# Tuning a helical minibinder against a protozoan/cyanobacterial globin family protein

A histidine, the first of an adjacent pair, marks one end of the site on this target, a protozoan/cyanobacterial globin family protein. Its ring can both hydrogen bond and pack against a partner. From there the helical surface runs past amides and a small nonpolar patch to a basic end.

Target sequence: MLKKCFSYCAALLLLTACATSTERTLYNKLGGEPGVEKIVTNLVQNIGHDEQIFHYFAEANVTRFKEHLAWHLCDISDGPCTYTGDTMQLIHDGMTINERDFNHMVDLLIEAMYEADVPHHIQNQLLARLAPMRKDIIYR

Starting binder: MKFTPEQKEILREFDETMRDFAKGVKKADREMKRNGASDEERQEYLEEMLAFAKMLKLRWGADFREAA

The two are predicted to dock like this:
Amino acid sequence: MLKKCFSYCAALLLLTACATSTERTLYNKLGGEPGVEKIVTNLVQNIGHDEQIFHYFAEANVTRFKEHLAWHLCDISDGPCTYTGDTMQLIHDGMTINERDFNHMVDLLIEAMYEADVPHHIQNQLLARLAPMRKDIIYR
Amino acid sequence: MKFTPEQKEILREFDETMRDFAKGVKKADREMKRNGASDEERQEYLEEMLAFAKMLKLRWGADFREAA
Repeated sequence: MLKKCFSYCAALLLLTACATSTERTLYNKLGGEPGVEKIVTNLVQNIGHDEQIFHYFAEANVTRFKEHLAWHLCDISDGPCTYTGDTMQLIHDGMTINERDFNHMVDLLIEAMYEADVPHHIQNQLLARLAPMRKDIIYR
Repeated sequence: MKFTPEQKEILREFDETMRDFAKGVKKADREMKRNGASDEERQEYLEEMLAFAKMLKLRWGADFREAA
């Protein structure tokens, strides 16, 4: 009995080693599901109070926006999600977002991550994953 | 001149992140070309991505110093 307990403790340590390997995903560094949910909630609040860019979102379904953004962030951060919603191009079609307003939306996202206690160097990793999508958002 | 374990991790994260970023930019540029974007539009996009990369480098530099 005692020898079997030690064997199981060694196996548990190996399992925690595997868990630390998976904890290196950007998703887990963002705080997993609760962390992503907090970022998205903070971003929606920041958008709601921002006079410069609120008009882009005035007609949006807030619940759907939050759900789809969280889904997208989970996927792009290597979380346990596969985003199959509308493309960034389709979502932003007709919004005519200019470069100045896009850069401001990025600033609101940075603030949202800071308010969610995301470390600055982790914020940088998410920004780097999202930045190439600029072409899909600004084109109008 | 020895880096802390946190500083070494930040450098590794930066290196990996910038490699992934470059791949994403290259993919996006190919998509723009396939979709008929002009050479000028593609050049503007690449310049924007270079400016973003410079901004990330500054942000990582601050993180690296703070971890000391």

The binder has 68 residues, so any higher residue number belongs to the target. All structures and binding outcomes here are computed predictions, with nothing measured.

## 1. E48M + L56Y

Set against the parent sequence, initially the starting binder, this mutant has far inferior predicted binding. Binder Glu48, on helix 2, forms a salt bridge with target Arg134, while Leu56 rests on Asn124 and Ala128. The mutant cannot be placed reliably, so lost charge pairing and crowding by tyrosine are only possibilities.

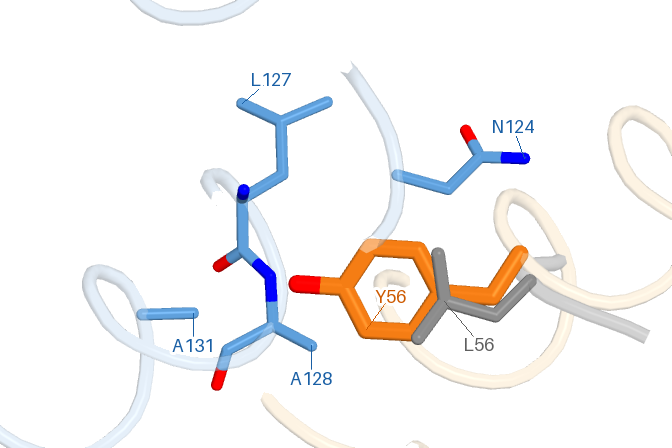
L56Y near target Asn124, Leu127, Ala128 and Ala131, with the old side chain gray, the new one orange and target residues blue. Each close-up shows one of several predicted models, with close polar atoms joined by dashes; the discussion ignores those that don't recur across predictions.

## 2. E48D + D63Y

This mutant is predicted to bind less strongly than the parent sequence. Asp48 keeps the Arg134 bridge. On the same helix, Asp63 hydrogen bonds to His120, Asn124 and the His121 backbone, whereas Tyr63 reaches only His121. Binder Arg59 also loses His120, making position 63 the likelier cause.

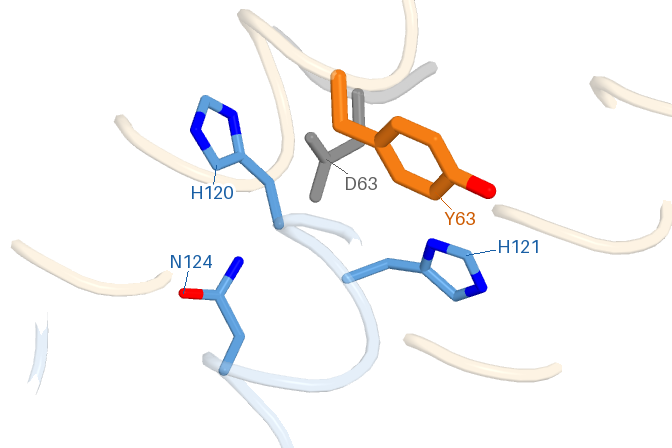
D63Y beside target His120, His121 and Asn124.

## 3. I10L

In silico, I10L should raise affinity greatly. Ile10, on helix 1, has no steady target contact, but Leu10 lies against His121. Moving the branch one carbon outward probably lets the side chain meet the ring. A salt bridge from binder Asp20 to Arg129 also appears. I10L is carried forward.

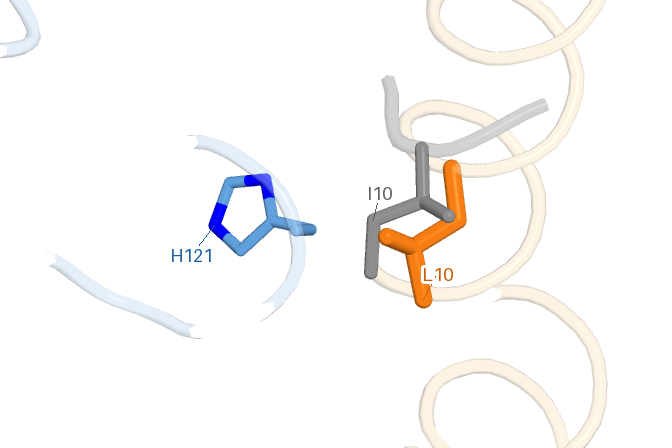
I10L beside target His121.

## 4. L10A + F52H

Compared with the parent sequence, this mutant shows far inferior modelled binding. Ala10 gives up His121. Phe52, on helix 2, covers Leu127, Ala128 and Ala131, while the smaller, more polar histidine retains only Ala131. Both mutations remove packing, so either could be responsible.

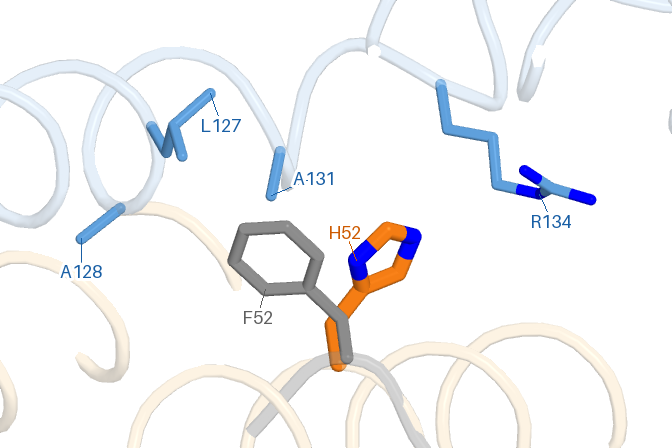
F52H with target Leu127, Ala128, Ala131 and Arg134.

## 5. Y45F + F52Y

The mutant is expected to bind less strongly than the parent sequence. Phe45, on helix 2, still contacts Pro132 and Lys135 but lacks the hydroxyl that bonds to the Pro132 backbone. Tyr52 loses Leu127 and Ala128, suggesting that an added hydroxyl fits this nonpolar patch poorly.

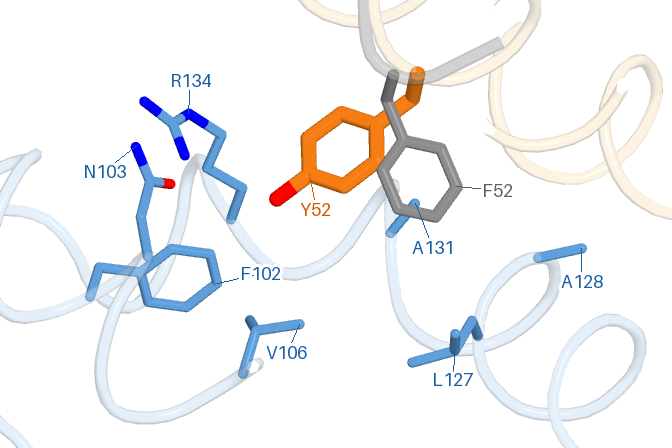
F52Y with target residues including Asn103, Leu127, Ala128 and Ala131.

## 6. E48S + A62Q

By computation, this pair should raise affinity. Ser48 trades the Arg134 salt bridge for a hydrogen bond and removes a negative charge near target Glu99, while binder Glu44 takes over the bridge. Gln62, also on helix 2, grazes His120 where alanine has no steady contact. Relief of repulsion is plausible, though neither mutation is tested alone. Both join the parent sequence.

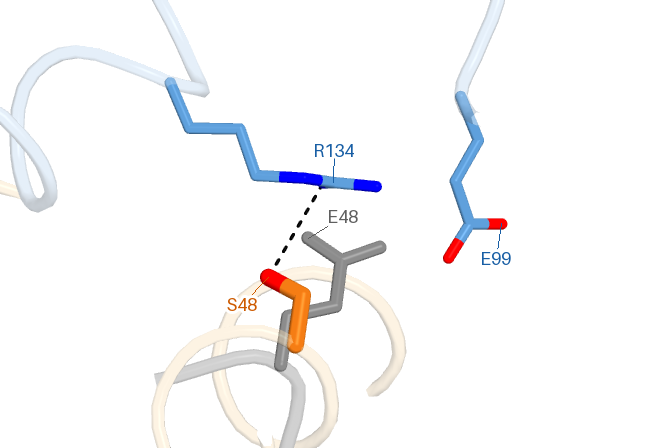
E48S with target Glu99 and Arg134.

## 7. V25S + Q62E

Against the updated parent sequence, predicted binding is inferior. Position 25 on helix 1 only brushes Pro132, and position 62 only brushes His120, before and after. Elsewhere, Ser48 loses its Arg134 hydrogen bond and binder Arg12 approaches the like-charged target Arg24. The mutated residues' own contacts do not explain the result.

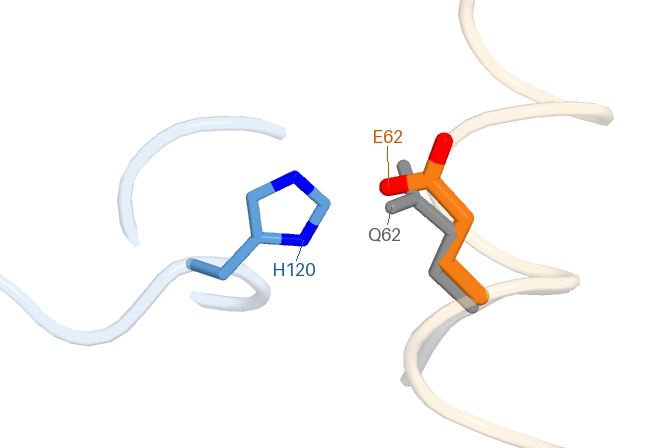
Q62E beside target His120.

## 8. L56R + D63N

This mutant is modelled as binding far less strongly than the parent sequence. The binder adopts a different pose: Arg56 exchanges leucine's packing on Asn124 and Ala128 for hydrogen bonds to His120, Gln123 and Asn124, and Asn63 has no lasting contact. The new bonds apparently cannot replace the original arrangement.

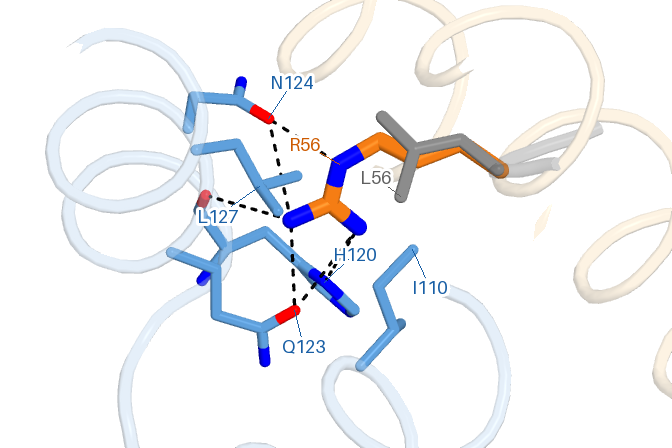
L56R near target His120, Gln123 and Asn124, with the old binder laid onto the new pose.

## 9. A28V + D63N

In silico, these mutations should lower affinity sharply. Val28, on helix 1, adds Pro132 to alanine's Lys135 contact, but binder Glu31 loses its bridge to Lys135. Asn63 keeps His120 and loses His121 and Asn124. Added bulk at 28 and the missing carboxylate at 63 may both contribute.

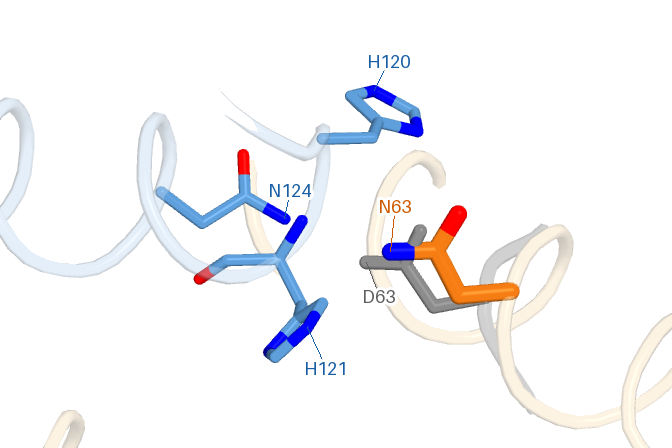
D63N with target His120, His121 and Asn124.

## 10. A28G + W60M

Set beside the parent sequence, this mutant has superior predicted binding. Gly28 retains only a glancing contact with Lys135, and Met60 on helix 2 skims Asn124, as tryptophan does. The Asp20 bridge to Arg129, lost in mutant 6, returns, but it also appears in poorer mutants, so the contacts leave the gain unexplained. Both mutations are kept.

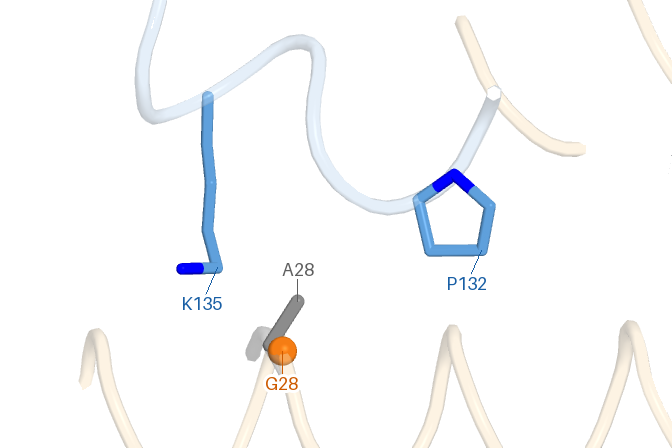
A28G near target Pro132 and Lys135.

## 11. R59I + M60Y

The mutant is predicted to bind much less strongly than the new parent sequence. Arg59, on helix 2, hydrogen bonds to His120, Gln123 and Asn124. Isoleucine preserves the packing but cannot make those bonds, and Asp63 loses His120 too. Tyr60 only grazes His121 and Gln125, so the broken polar network is the likelier cause.

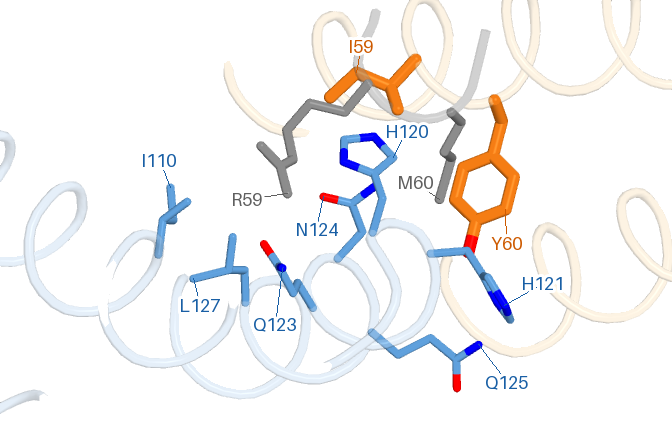
R59I + M60Y with target His120, His121, Gln123, Asn124 and Gln125.

## 12. T17D + G28N

Computationally, this pair should lower affinity substantially. Thr17, on helix 1, sits against Gln125, which Asp17 scarcely reaches. Asn28 gains a bond to the Pro132 backbone, yet Asp20 loses Arg129 and Phe52 loses Ala128. An unpaired charge at 17 or a larger residue at 28 may disturb the fit.

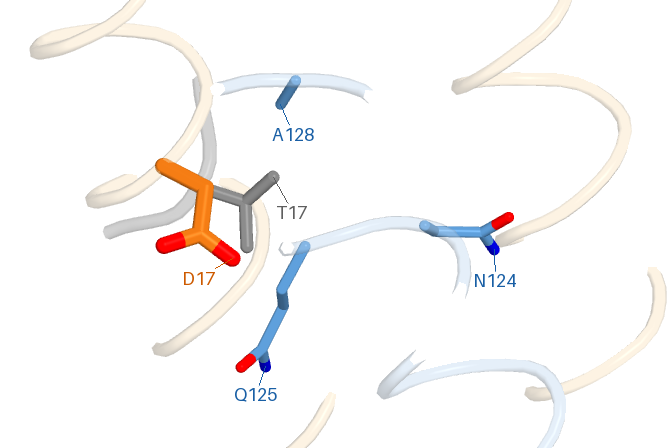
T17D with target Asn124, Gln125 and Ala128.

## 13. G28S + R59K

Relative to the parent sequence, modelled binding is far inferior. Ser28 bonds to the Pro132 backbone and contacts Lys135. Lys59 preserves charge and packing but loses arginine's hydrogen bonds. This suggests that the branched guanidinium group matters beyond its charge, although Ser28 may share the blame.

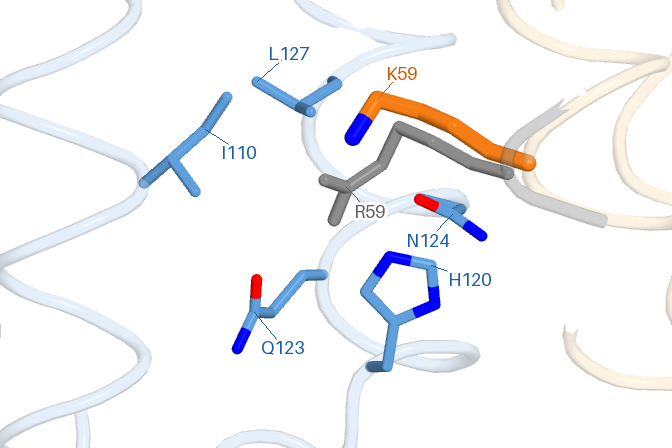
R59K with target His120, Gln123 and Asn124.

## 14. D63H

D63H is expected to bind far less strongly than the parent sequence. His63 still meets both target histidines, but bonds to His121 in place of His120 and Asn124. Binder Glu13 also loses its bonds to His121 and Gln125. This single mutation isolates position 63, where a compact carboxylate seems to suit the nearby donors.

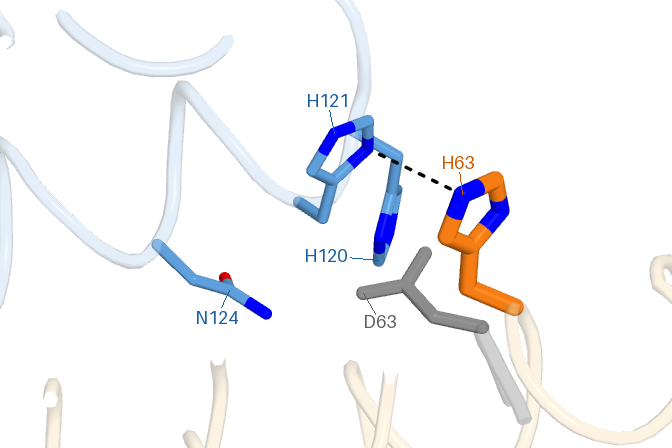
D63H beside target His120, His121 and Asn124.

## 15. F52K + D63E

In silico, this pair should cut affinity severely. Lys52 bonds to Asn103 and leaves Leu127 and Ala128. Glu63 retains the charge, but its hydrogen bonding moves to His121, and Arg59 loses His120. Length may therefore matter at 63, though the lost ring at 52 confounds the comparison.

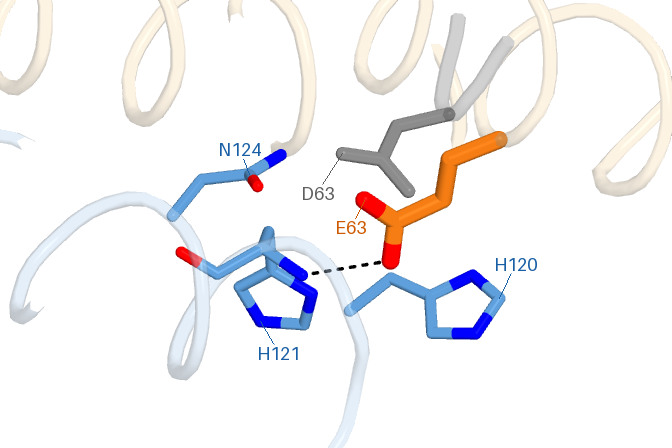
D63E with target His120, His121 and Asn124.

## 16. Y45E

Set against the parent sequence, Y45E is about indistinguishable in predicted binding. Glu45 gives up tyrosine's Pro132 contacts, bonds to the Lys135 backbone and bridges to Arg134 as Glu44 lets go. Gains and losses seem to cancel, and Tyr45 stays.

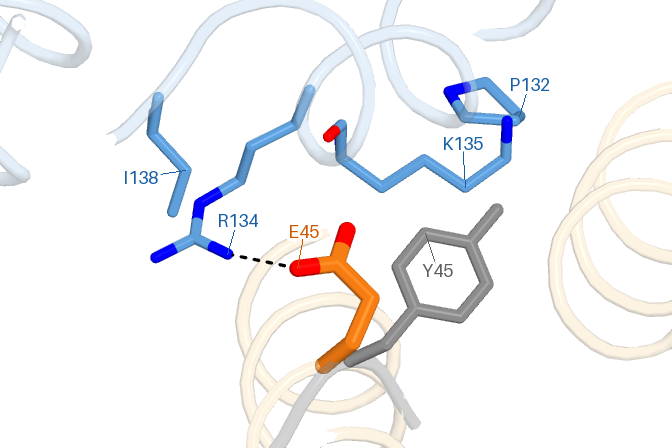
Y45E with target Pro132, Arg134 and Lys135.

## 17. F52R

This mutant is computed to bind less strongly than the parent sequence. Arg52 keeps Ala131 and bonds to Asn103, but loses Leu127 and Ala128, like every other replacement tried here. A polar bond appears to be poor compensation for that hydrophobic packing.

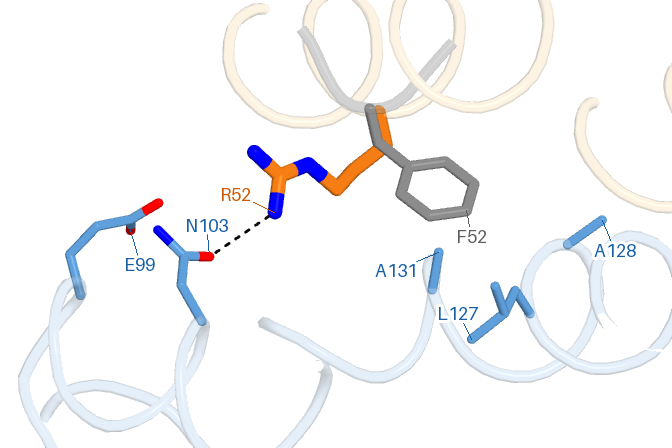
F52R with target Asn103, Leu127, Ala128 and Ala131.

## 18. M32P

In silico, M32P should lower affinity greatly. Met32, on helix 1, lies against Lys135, and the mutant has no dependable pose. Proline lacks a backbone amide hydrogen, so it may distort the helix as well as removing that contact.

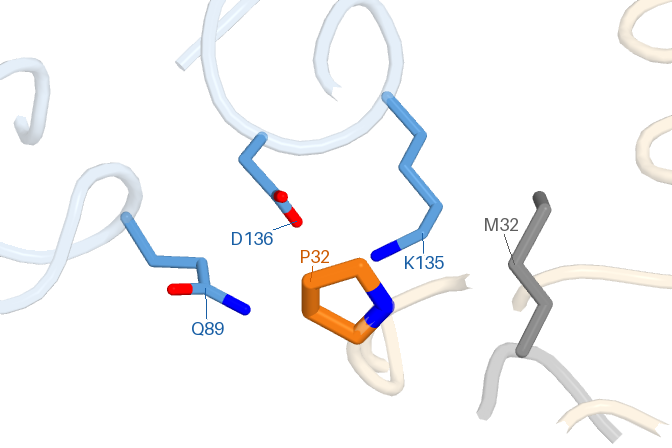
M32P near target Gln89, Lys135 and Asp136, with the mutant laid onto the earlier pose.

## 19. E9L

Compared with the parent sequence, E9L has essentially unchanged predicted binding. Neither side chain at this helix 1 position makes steady contact with the target, which fits the result. Glu9 stays.

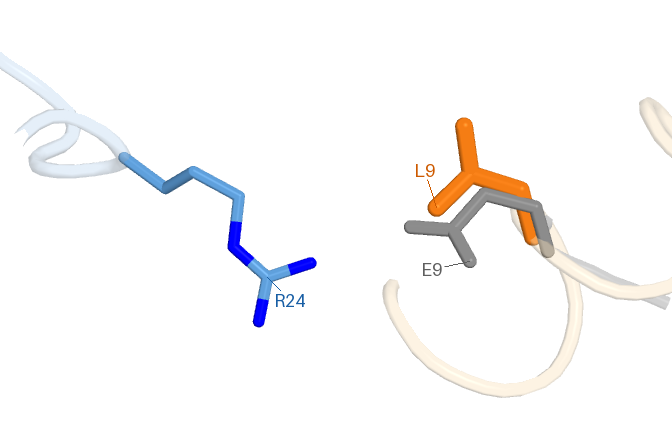
E9L with target Arg24.

## What this target wants from a binder

The best design is mutant 10, carrying I10L + A28G + E48S + W60M + A62Q. It is predicted to bind far better than the start, with a confidently modelled interface.

Final binder: MKFTPEQKELLREFDETMRDFAKGVKKGDREMKRNGASDEERQEYLESMLAFAKMLKLRMGQDFREAA

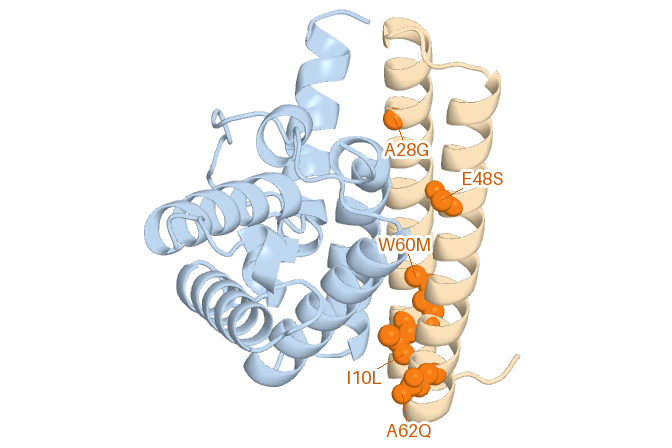
The final complex, with the target pale blue, the binder pale orange and side chains that differ from the start as orange spheres.

At the histidine end, the predictions favor binder Arg59 and Asp63 hydrogen bonding to target His120 and Asn124, with Leu10 against His121 and Glu13 bonded to His121 and Gln125. In the middle they favor hydrophobic cover: Phe52 over Leu127, Ala128 and Ala131, flanked by Leu56 and the untested Phe21 and Met49. At the basic end, binder Glu44 and Glu31 pair with Arg134 and Lys135, while a small neutral residue at 48 avoids repelling Glu99. Position 45 accepts tyrosine or glutamate.

The predictions argue against polar or charged replacements for Phe52 and against proline at 32. Even conservative swaps at 59 and 63, and residues larger than alanine at 28, look risky, though that evidence comes from paired mutations.